The target is a (S)-ureidoglycine aminohydrolase cupin domain-containing protein from Vigna.

Target sequence: MSNVIEKLGLKIIRNPPEEMLTELGVRQWTRWSCPPKSFHWIYGFKETCYILEGKVKITIKNESVEIVAGDLVVFPKGMSCTWDILVAVDKHFSYA

Starting nanobody binder, numbered sequentially rather than by an antibody scheme: QVQLQESGGGLVQAGGSLRLSCAVSGSISDFNAMDWYRQAPGKQRELVASLIDNEITKYADSVKGRFTITRDNAKNTVYLQMNSLKPEDTAVYYCHAYRADDWDDDDYDEYWGQGTQVTVSS

Here is the predicted structure of the unmutated complex.
């Protein structure tokens, strides 16, 4: 794995190699897009997503982490967070 | 106090359609999200569809393209239109809503309906 970060309960793999994405089947996952806006979200499932475009600030309690294009991110089941989409996001995602 | 009441469940043949309703006793605009969950016997409850901030939709892979979540603010009701139903869609369907406390991003009030049975026969 190229650059693995674990912060605020998130697992973030920055710029995973393409063969990893292929083996996981990421490019076949459901696609989702959203323009800049802020919203609160509670994860009822573990969600794994790959950011194709965009920049999102994820706030959990009073701390934040940014996720950007090229990030593979795992959100654990039960996570409550605020999504602040700074640059319109386009991603693939899959539920566990 | 807020109450959620589901209706519209029943028995349907594979390939058929059903529309579930979730009537809200309070103002539907008070919630950050309105969701549909389902639980099949022996399985964990799973998210089916979400309507976030009255405009952002999100669907489970297994239902995308077949199910549509909508709301009617005048009736304080959220709907789940279920088309092209399959036997694996058989479950109790639950309406769920939450609103976040403005003082604390990890604090929220959540509400569940009683559930409505959907049975899809082959």
């Amino acid at each position: 794995m190229s650059n693995v970060i674990e912060k605020l309960g998130l697992k973030i793999i920055r710029n995973p190699p393409e063969e990893m994405l292929t083996e996981l089947g990421v490019r076949q996952w459901t696609r989702w897009s959203c323009p800049p806006k802020s919203f609160h979200w509670i994860y009822g499932f573990k969600e794994t997503c790959y950011i194709l475009e965009g920049k999102v600030k994820i706030t959990i309690k009073n701390e934040s982490v940014e996720i950007v294009a090229g990030d593979l991110v795992v959100f654990p089941k039960g996570m409550s967070c605020t999504w602040d989409i700074l640059v319109a996001v386009d991603k693939h995602f899959s539920y566990a | 106090q807020v109450q959620l009441q589901e209706s519209g469940g029943g028995l349907v043949q594979a390939g058929g359609s059903l529309r579930l309703s979730c009537a809200v006793s309070g103002s539907i605009s008070d919630f950050n999200a309105m969701d549909w969950y389902r639980q099949a016997p022996g399985k964990q409850r799973e998210l089916v569809a979400s309507l976030i901030d009255n405009e952002i939709t999100k669907y489970a892979d297994s239902v995308k393209g077949r199910f549509t979540i909508t709301r009617d603010n005048a009736k304080n009701t959220v709907y789940l239109q279920m088309n092209s139903l399959k036997p694996e869609d058989t479950a109790v369907y639950y309406c769920h809503a939450y609103r976040a406390d403005d003082w604390d991003d990890d604090d929220y009030d959540e509400y569940w309906g009683q559930g409505t049975q959907v049975t899809v026969s082959s």

All structures and binding effects described here are computational predictions, not laboratory measurements.

Variant 1. With the starting binder as the reference, what follows from mutating glutamate 55 to tryptophan, tyrosine 98 to serine and alanine 100 to histidine?

Result: The modelled interaction gets weaker, and no reliable pose emerges. In the reference, Glu55 in CDR2 forms a salt bridge with target Lys37. In CDR3, Ala100 rests on target His40, while Tyr98 covers target His40, Trp41 and Ile42 and hydrogen-bonds to the backbone there. Losing the charge or the ring could hurt, as could crowding at position 100, but these effects cannot be separated.

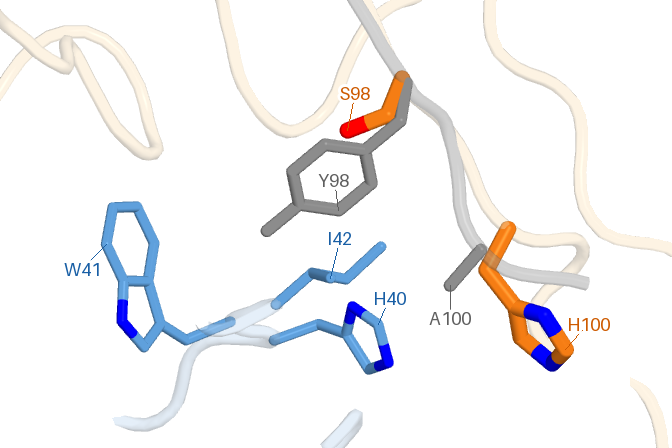
Tyrosine 98 to serine and alanine 100 to histidine are overlaid on the reference pose, with old side chains gray, new ones orange, and target His40, Trp41 and Ile42 blue. Only one of the repeated predictions is pictured each time, with dashes for its possible hydrogen bonds; the text follows the consensus of the predictions, so the two can differ.

Variant 2. How does the binder respond to mutating tyrosine 98 to methionine and tyrosine 108 to leucine?

Result: The predicted interaction weakens. Both CDR3 tyrosines lie against target Ile42 in the reference. The replacements are hydrophobic but lack flat rings and hydroxyls, which may matter here, although the variant cannot be placed with confidence.

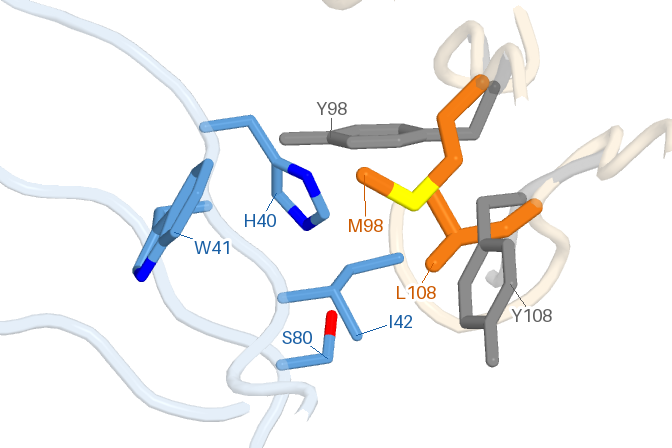
Tyrosine 98 to methionine and tyrosine 108 to leucine appear on the reference pose beside target His40, Trp41, Ile42 and Ser80.

Variant 3. What about tyrosine 59 to isoleucine, tyrosine 98 to aspartate and aspartate 105 to glycine?

Result: These mutations weaken the modelled interaction and leave the pose uncertain. In the reference, Tyr59 in CDR2 only grazes target Phe93 and Tyr95, and the backbone of Asp105 in CDR3 hydrogen-bonds to target His40 and Ser80. Glycine may loosen that loop, while aspartate puts a charge where the binder's Tyr98 ring sat.

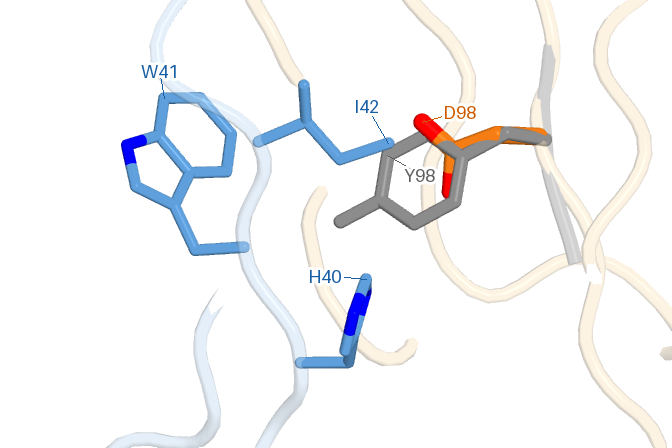
Tyrosine 98 to aspartate is overlaid on the reference pose near target His40, Trp41 and Ile42.

Variant 4. What is the effect of lysine 58 to arginine, alanine 100 to valine and aspartate 106 to serine?

Result: The modelled interaction gets stronger, and this variant becomes the reference. In CDR2, Arg58 keeps lysine's salt bridge to target Glu47 and its contact with Phe93, still near the target's like-charged Lys91. It trades target Trp41 for Trp32 and adds a hydrogen bond to Tyr95, so its flat, charged group plausibly suits this aromatic patch.

In CDR3, Val100 stays on target His40, Ser106 largely lets go of target Lys61, and Tyr98 loses its packing on target His40 and its bond to the Trp41 backbone. No single mutation can be credited with the gain.

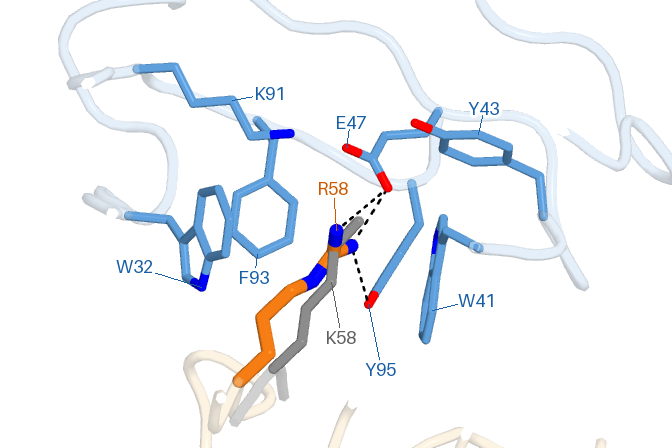
Lysine 58 to arginine is shown among target Trp32, Trp41, Glu47, Lys91, Phe93 and Tyr95.

Variant 5. What happens on mutating aspartate 105 to glutamate and serine 106 to glutamine?

Result: The predicted interaction strengthens, and both mutations carry forward. Binder Glu105 keeps its backbone hydrogen bond to target Ser80, and now also touches the target's Ile60 and bonds to Thr82 and the Lys61 backbone. Binder Gln106 lies against target Lys61 and bonds to the Ser80 backbone. The longer polar side chains seem to reach partners that the shorter ones miss.

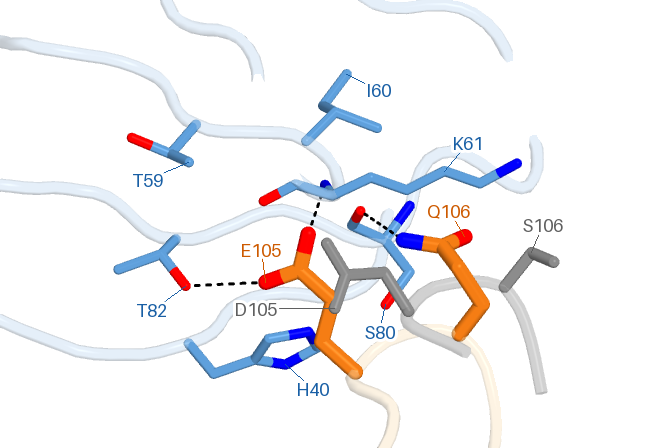
Aspartate 105 to glutamate and serine 106 to glutamine appear with target Ile60, Lys61, Ser80 and Thr82.

Variant 6. How does the binder fare with isoleucine 56 to phenylalanine and arginine 58 to tryptophan?

Result: The modelled interaction gets much weaker, with no dependable pose. In the reference, Ile56 in CDR2 nestles among target Trp32, Cys34, Lys37 and Phe39, where a phenyl ring may not fit. Tryptophan at binder position 58 also cannot form the salt bridge to target Glu47.

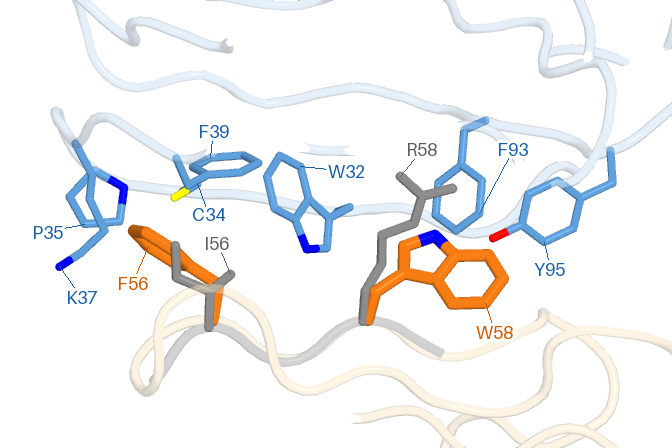
Isoleucine 56 to phenylalanine and arginine 58 to tryptophan are overlaid on the reference pose near target Trp32, Cys34, Phe39 and Phe93.

Variant 7. What comes of serine 50 to arginine together with arginine 58 to aspartate?

Result: The predicted interaction is far weaker. Binder Asp58 contacts target Trp32 and Trp41 but loses the links to Glu47, Phe93 and Tyr95, and that target glutamate may repel it. Arg50 in CDR2 stays on target Trp41 and adds a bond to the Ile42 backbone. Some packing appears around CDR3, but binder Leu47 and Ile56 lose target Trp41 and Trp32, respectively.

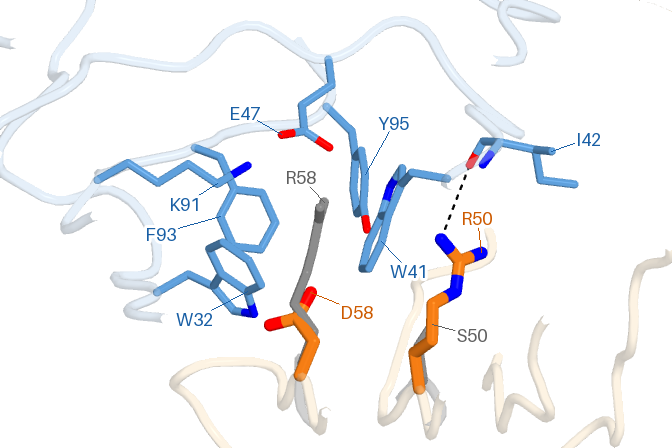
Serine 50 to arginine and arginine 58 to aspartate are shown with target Trp32, Trp41, Ile42 and Glu47.

Variant 8. What do glutamate 55 to glutamine and tyrosine 98 to lysine do?

Result: They greatly weaken the modelled interaction, and the binder's placement is uncertain. Neutral glutamine cannot keep the salt bridge to target Lys37, and flexible, charged lysine is probably a poor substitute for a ring against target His40 and Ile42.

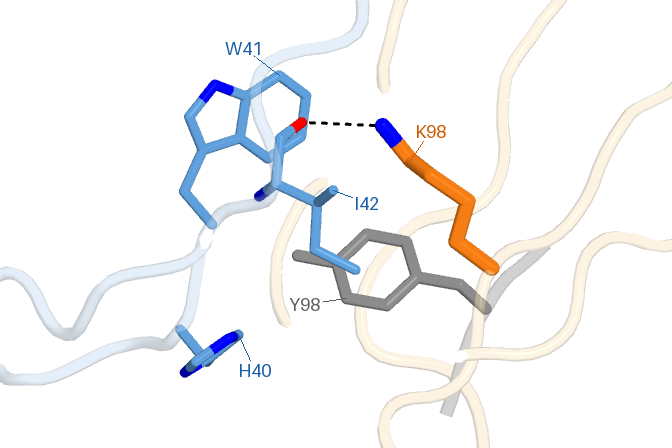
Tyrosine 98 to lysine appears beside target His40, Trp41 and Ile42.

Variant 9. What follows from isoleucine 56 to aspartate and tyrosine 59 to arginine?

Result: The predicted interaction becomes much weaker, without a trustworthy pose. Binder Tyr59 only brushes target Thr30 and Phe93, whereas Ile56 occupies a largely nonpolar site by target Trp32 and Phe39. Burying a charge there is a likely cost, though the arginine may contribute too.

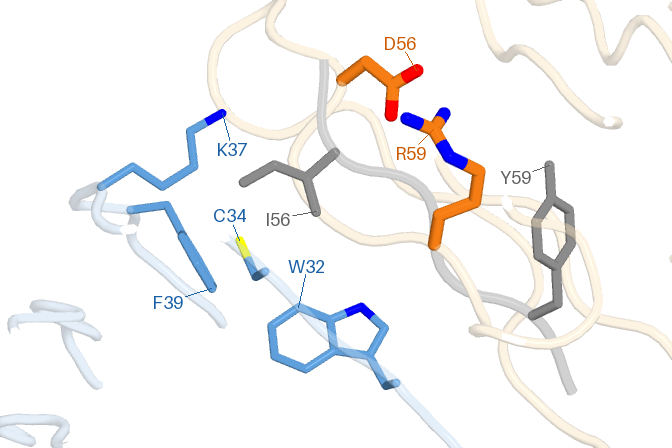
Isoleucine 56 to aspartate and tyrosine 59 to arginine are shown with target Trp32, Cys34, Lys37 and Phe39.

Variant 10. What does aspartate 35 to asparagine do by itself?

Result: It strengthens the modelled interaction, giving a new reference. This CDR1 position only skims target Trp41 before and after, and binder Tyr98 loses a hydrogen bond to target His40, so the contacts do not explain the gain. Removing a charge beside an aromatic surface may help.

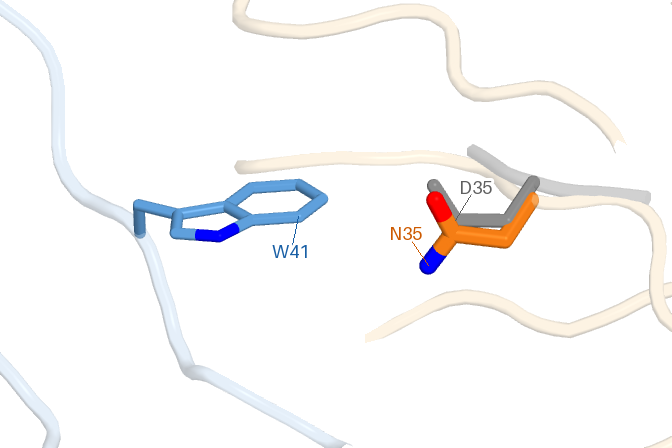
Aspartate 35 to asparagine appears next to target Trp41.

Variant 11. How do glutamate 55 to aspartate and glutamine 106 to threonine affect the binder?

Result: The modelled interaction is about the same, so the reference stays. Binder Asp55 keeps the salt bridge to target Lys37 without the packing, and Thr106 still touches target Lys61 but loses the bond to Ser80. New contacts from binder Asn32 and Tyr98 to target His40 may compensate.

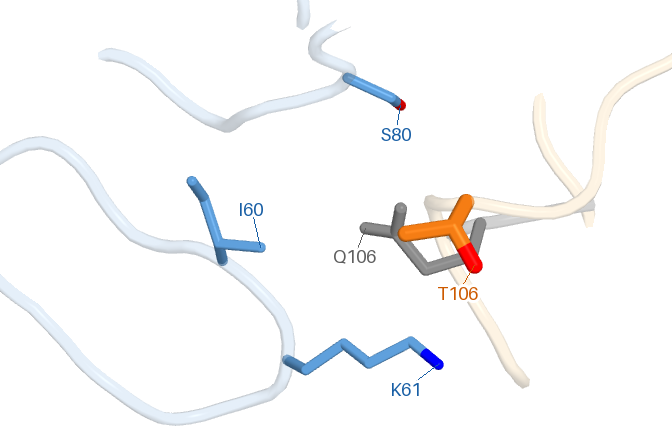
Glutamine 106 to threonine is shown with target Ile60, Lys61 and Ser80.

Variant 12. What about asparagine 35 to lysine with tyrosine 59 to threonine?

Result: The predicted interaction weakens sharply, and no convincing pose is found. Neither binder residue makes much target contact in the reference. A charge at position 35 may be unwelcome near target Trp41, consistent with variant 10, but the loss of the binder's Tyr59 could also be responsible.

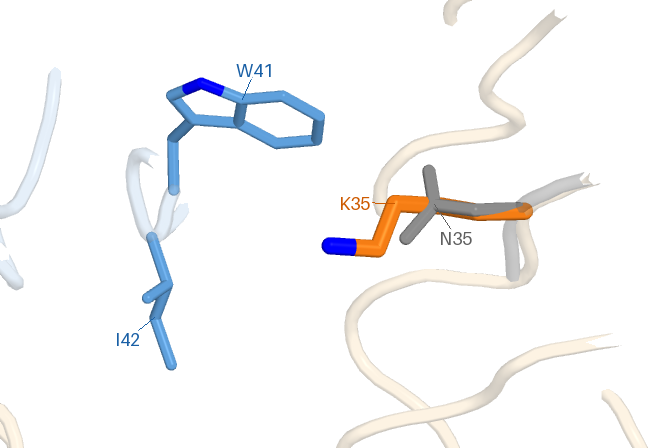
Asparagine 35 to lysine is overlaid on the reference pose beside target Trp41 and Ile42.

Variant 13. What is the effect of tyrosine 98 to phenylalanine alone?

Result: The modelled interaction gets weaker. The new ring lies against target Trp41 and Ile42, but the hydrogen bonds to the target backbone at His40 and Ile42 disappear. Binder Glu105 also loses its bonds to target Lys61 and Ser80. Since only a hydroxyl is removed, that group appears to help hold CDR3 in place.

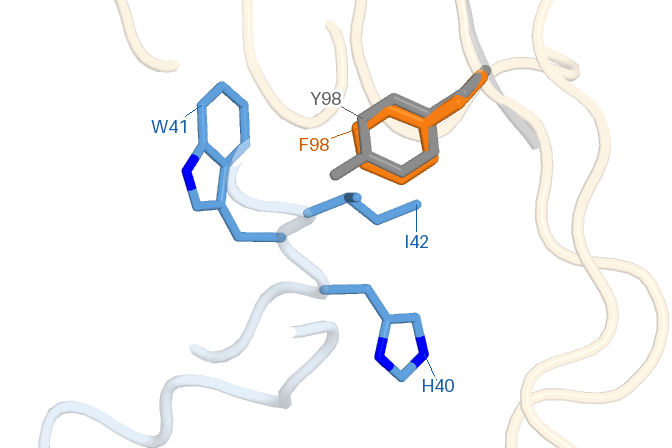
Tyrosine 98 to phenylalanine appears with target His40, Trp41 and Ile42.

Variant 14. How does the binder respond to threonine 57 to tryptophan?

Result: A much weaker interaction is predicted. The backbone of Thr57 in CDR2 hydrogen-bonds to target Trp32, whereas Trp57 hardly meets it. Binder Arg45 and Trp103 gain packing, but Tyr98 loses its bond to target Ile42, and Glu105 its bonds to target Lys61 and Ser80. The bulky side chain may shift the whole binder, disturbing even bonds made by the backbone.

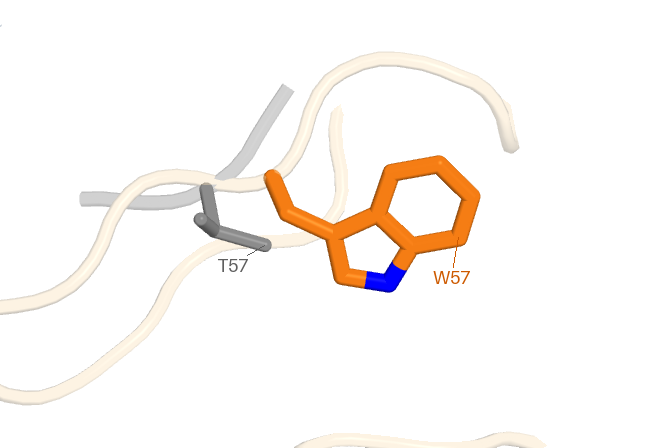
Threonine 57 to tryptophan is shown with no target residue close enough to draw.

Variant 15. What does glutamate 55 to aspartate do on its own?

Result: The modelled interaction is essentially unchanged, and the reference keeps Glu55. As in variant 11, the salt bridge to target Lys37 survives, and binder Asn32 and Tyr98 gain contacts with target His40. Charge seems to matter more than length here.

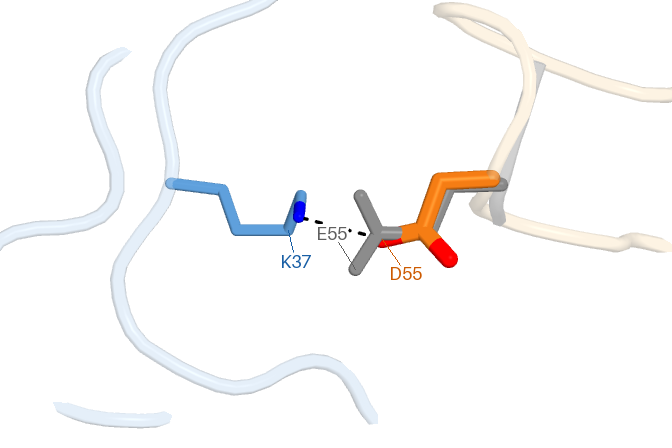
Glutamate 55 to aspartate appears beside target Lys37.

Variant 16. What happens with tyrosine 59 to asparagine and glutamate 105 to glutamine?

Result: The predicted interaction gets weaker. Binder position 59 remains at the fringe, while Gln105 holds none of glutamate's bonds to target Lys61, Ser80 and Thr82. Framework Lys64 also loses its bond to target Arg31, although contacts with target His40 increase. The carboxylate may be what secures position 105, but this pair does not isolate it.

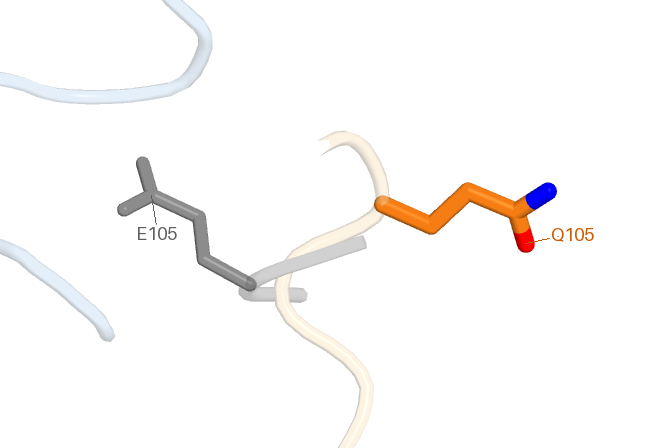
Glutamate 105 to glutamine is shown with the old binder laid onto the new pose and no target residue near enough to draw.

Variant 17. What comes of tyrosine 98 to threonine and tyrosine 108 to phenylalanine?

Result: The modelled interaction weakens. Both residues still touch target Ile42, and Phe108 also meets target Ser80, but Thr98 lacks tyrosine's bonds to the target backbone, probably because it is too short. New bonds from binder Asn32 and Glu105 to target His40 apparently do not make up the difference.

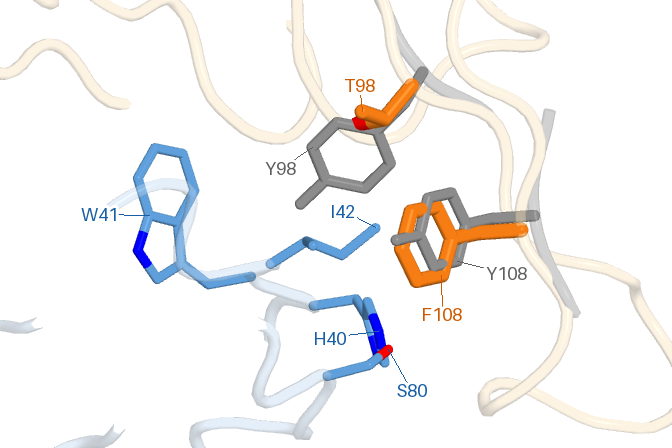
Tyrosine 98 to threonine and tyrosine 108 to phenylalanine appear with target His40, Trp41, Ile42 and Ser80.

The best design overall is variant 10, which differs from the start by aspartate 35 to asparagine, lysine 58 to arginine, alanine 100 to valine, aspartate 105 to glutamate and aspartate 106 to glutamine. Its modelled interaction is much stronger than the starting binder's, and its interface is predicted with moderate confidence.

Final sequence: QVQLQESGGGLVQAGGSLRLSCAVSGSISDFNAMNWYRQAPGKQRELVASLIDNEITRYADSVKGRFTITRDNAKNTVYLQMNSLKPEDTAVYYCHAYRVDDWDEQDYDEYWGQGTQVTVSS

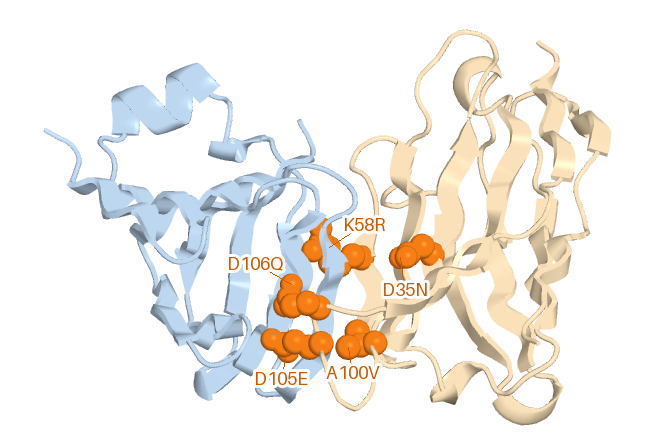
The whole final complex shows the target in pale blue, the binder in pale orange and side chains that differ from the start as orange spheres.

The predictions favor a binder that holds this target mainly through CDR2 and CDR3. In CDR2, that means an acid of either length at 55 for target Lys37, isoleucine at 56 between target Trp32 and Phe39, and threonine at 57 with its backbone bonded to target Trp32. Arginine at 58 suits target Glu47 and the surrounding rings.

In CDR3, they favor tyrosine at 98, hydroxyl included, for the target backbone at His40 and Ile42, with Val100 and Tyr108 resting on those same target residues. Glutamate at 105 and a polar residue such as glutamine or threonine at 106 suit the target surface around Lys61 and Ser80. In CDR1, neutral asparagine is preferred at 35.

The clearest things to avoid are removing the hydroxyl at binder position 98 and placing tryptophan at 57. Less directly, the combined mutations argue against bulk or charge at 56, aspartate or tryptophan at 58, lysine at 35, and losing the acid at 55 or 105. Every variant that replaces the binder's Tyr59 is also predicted to interact more weakly, though that position is never changed alone.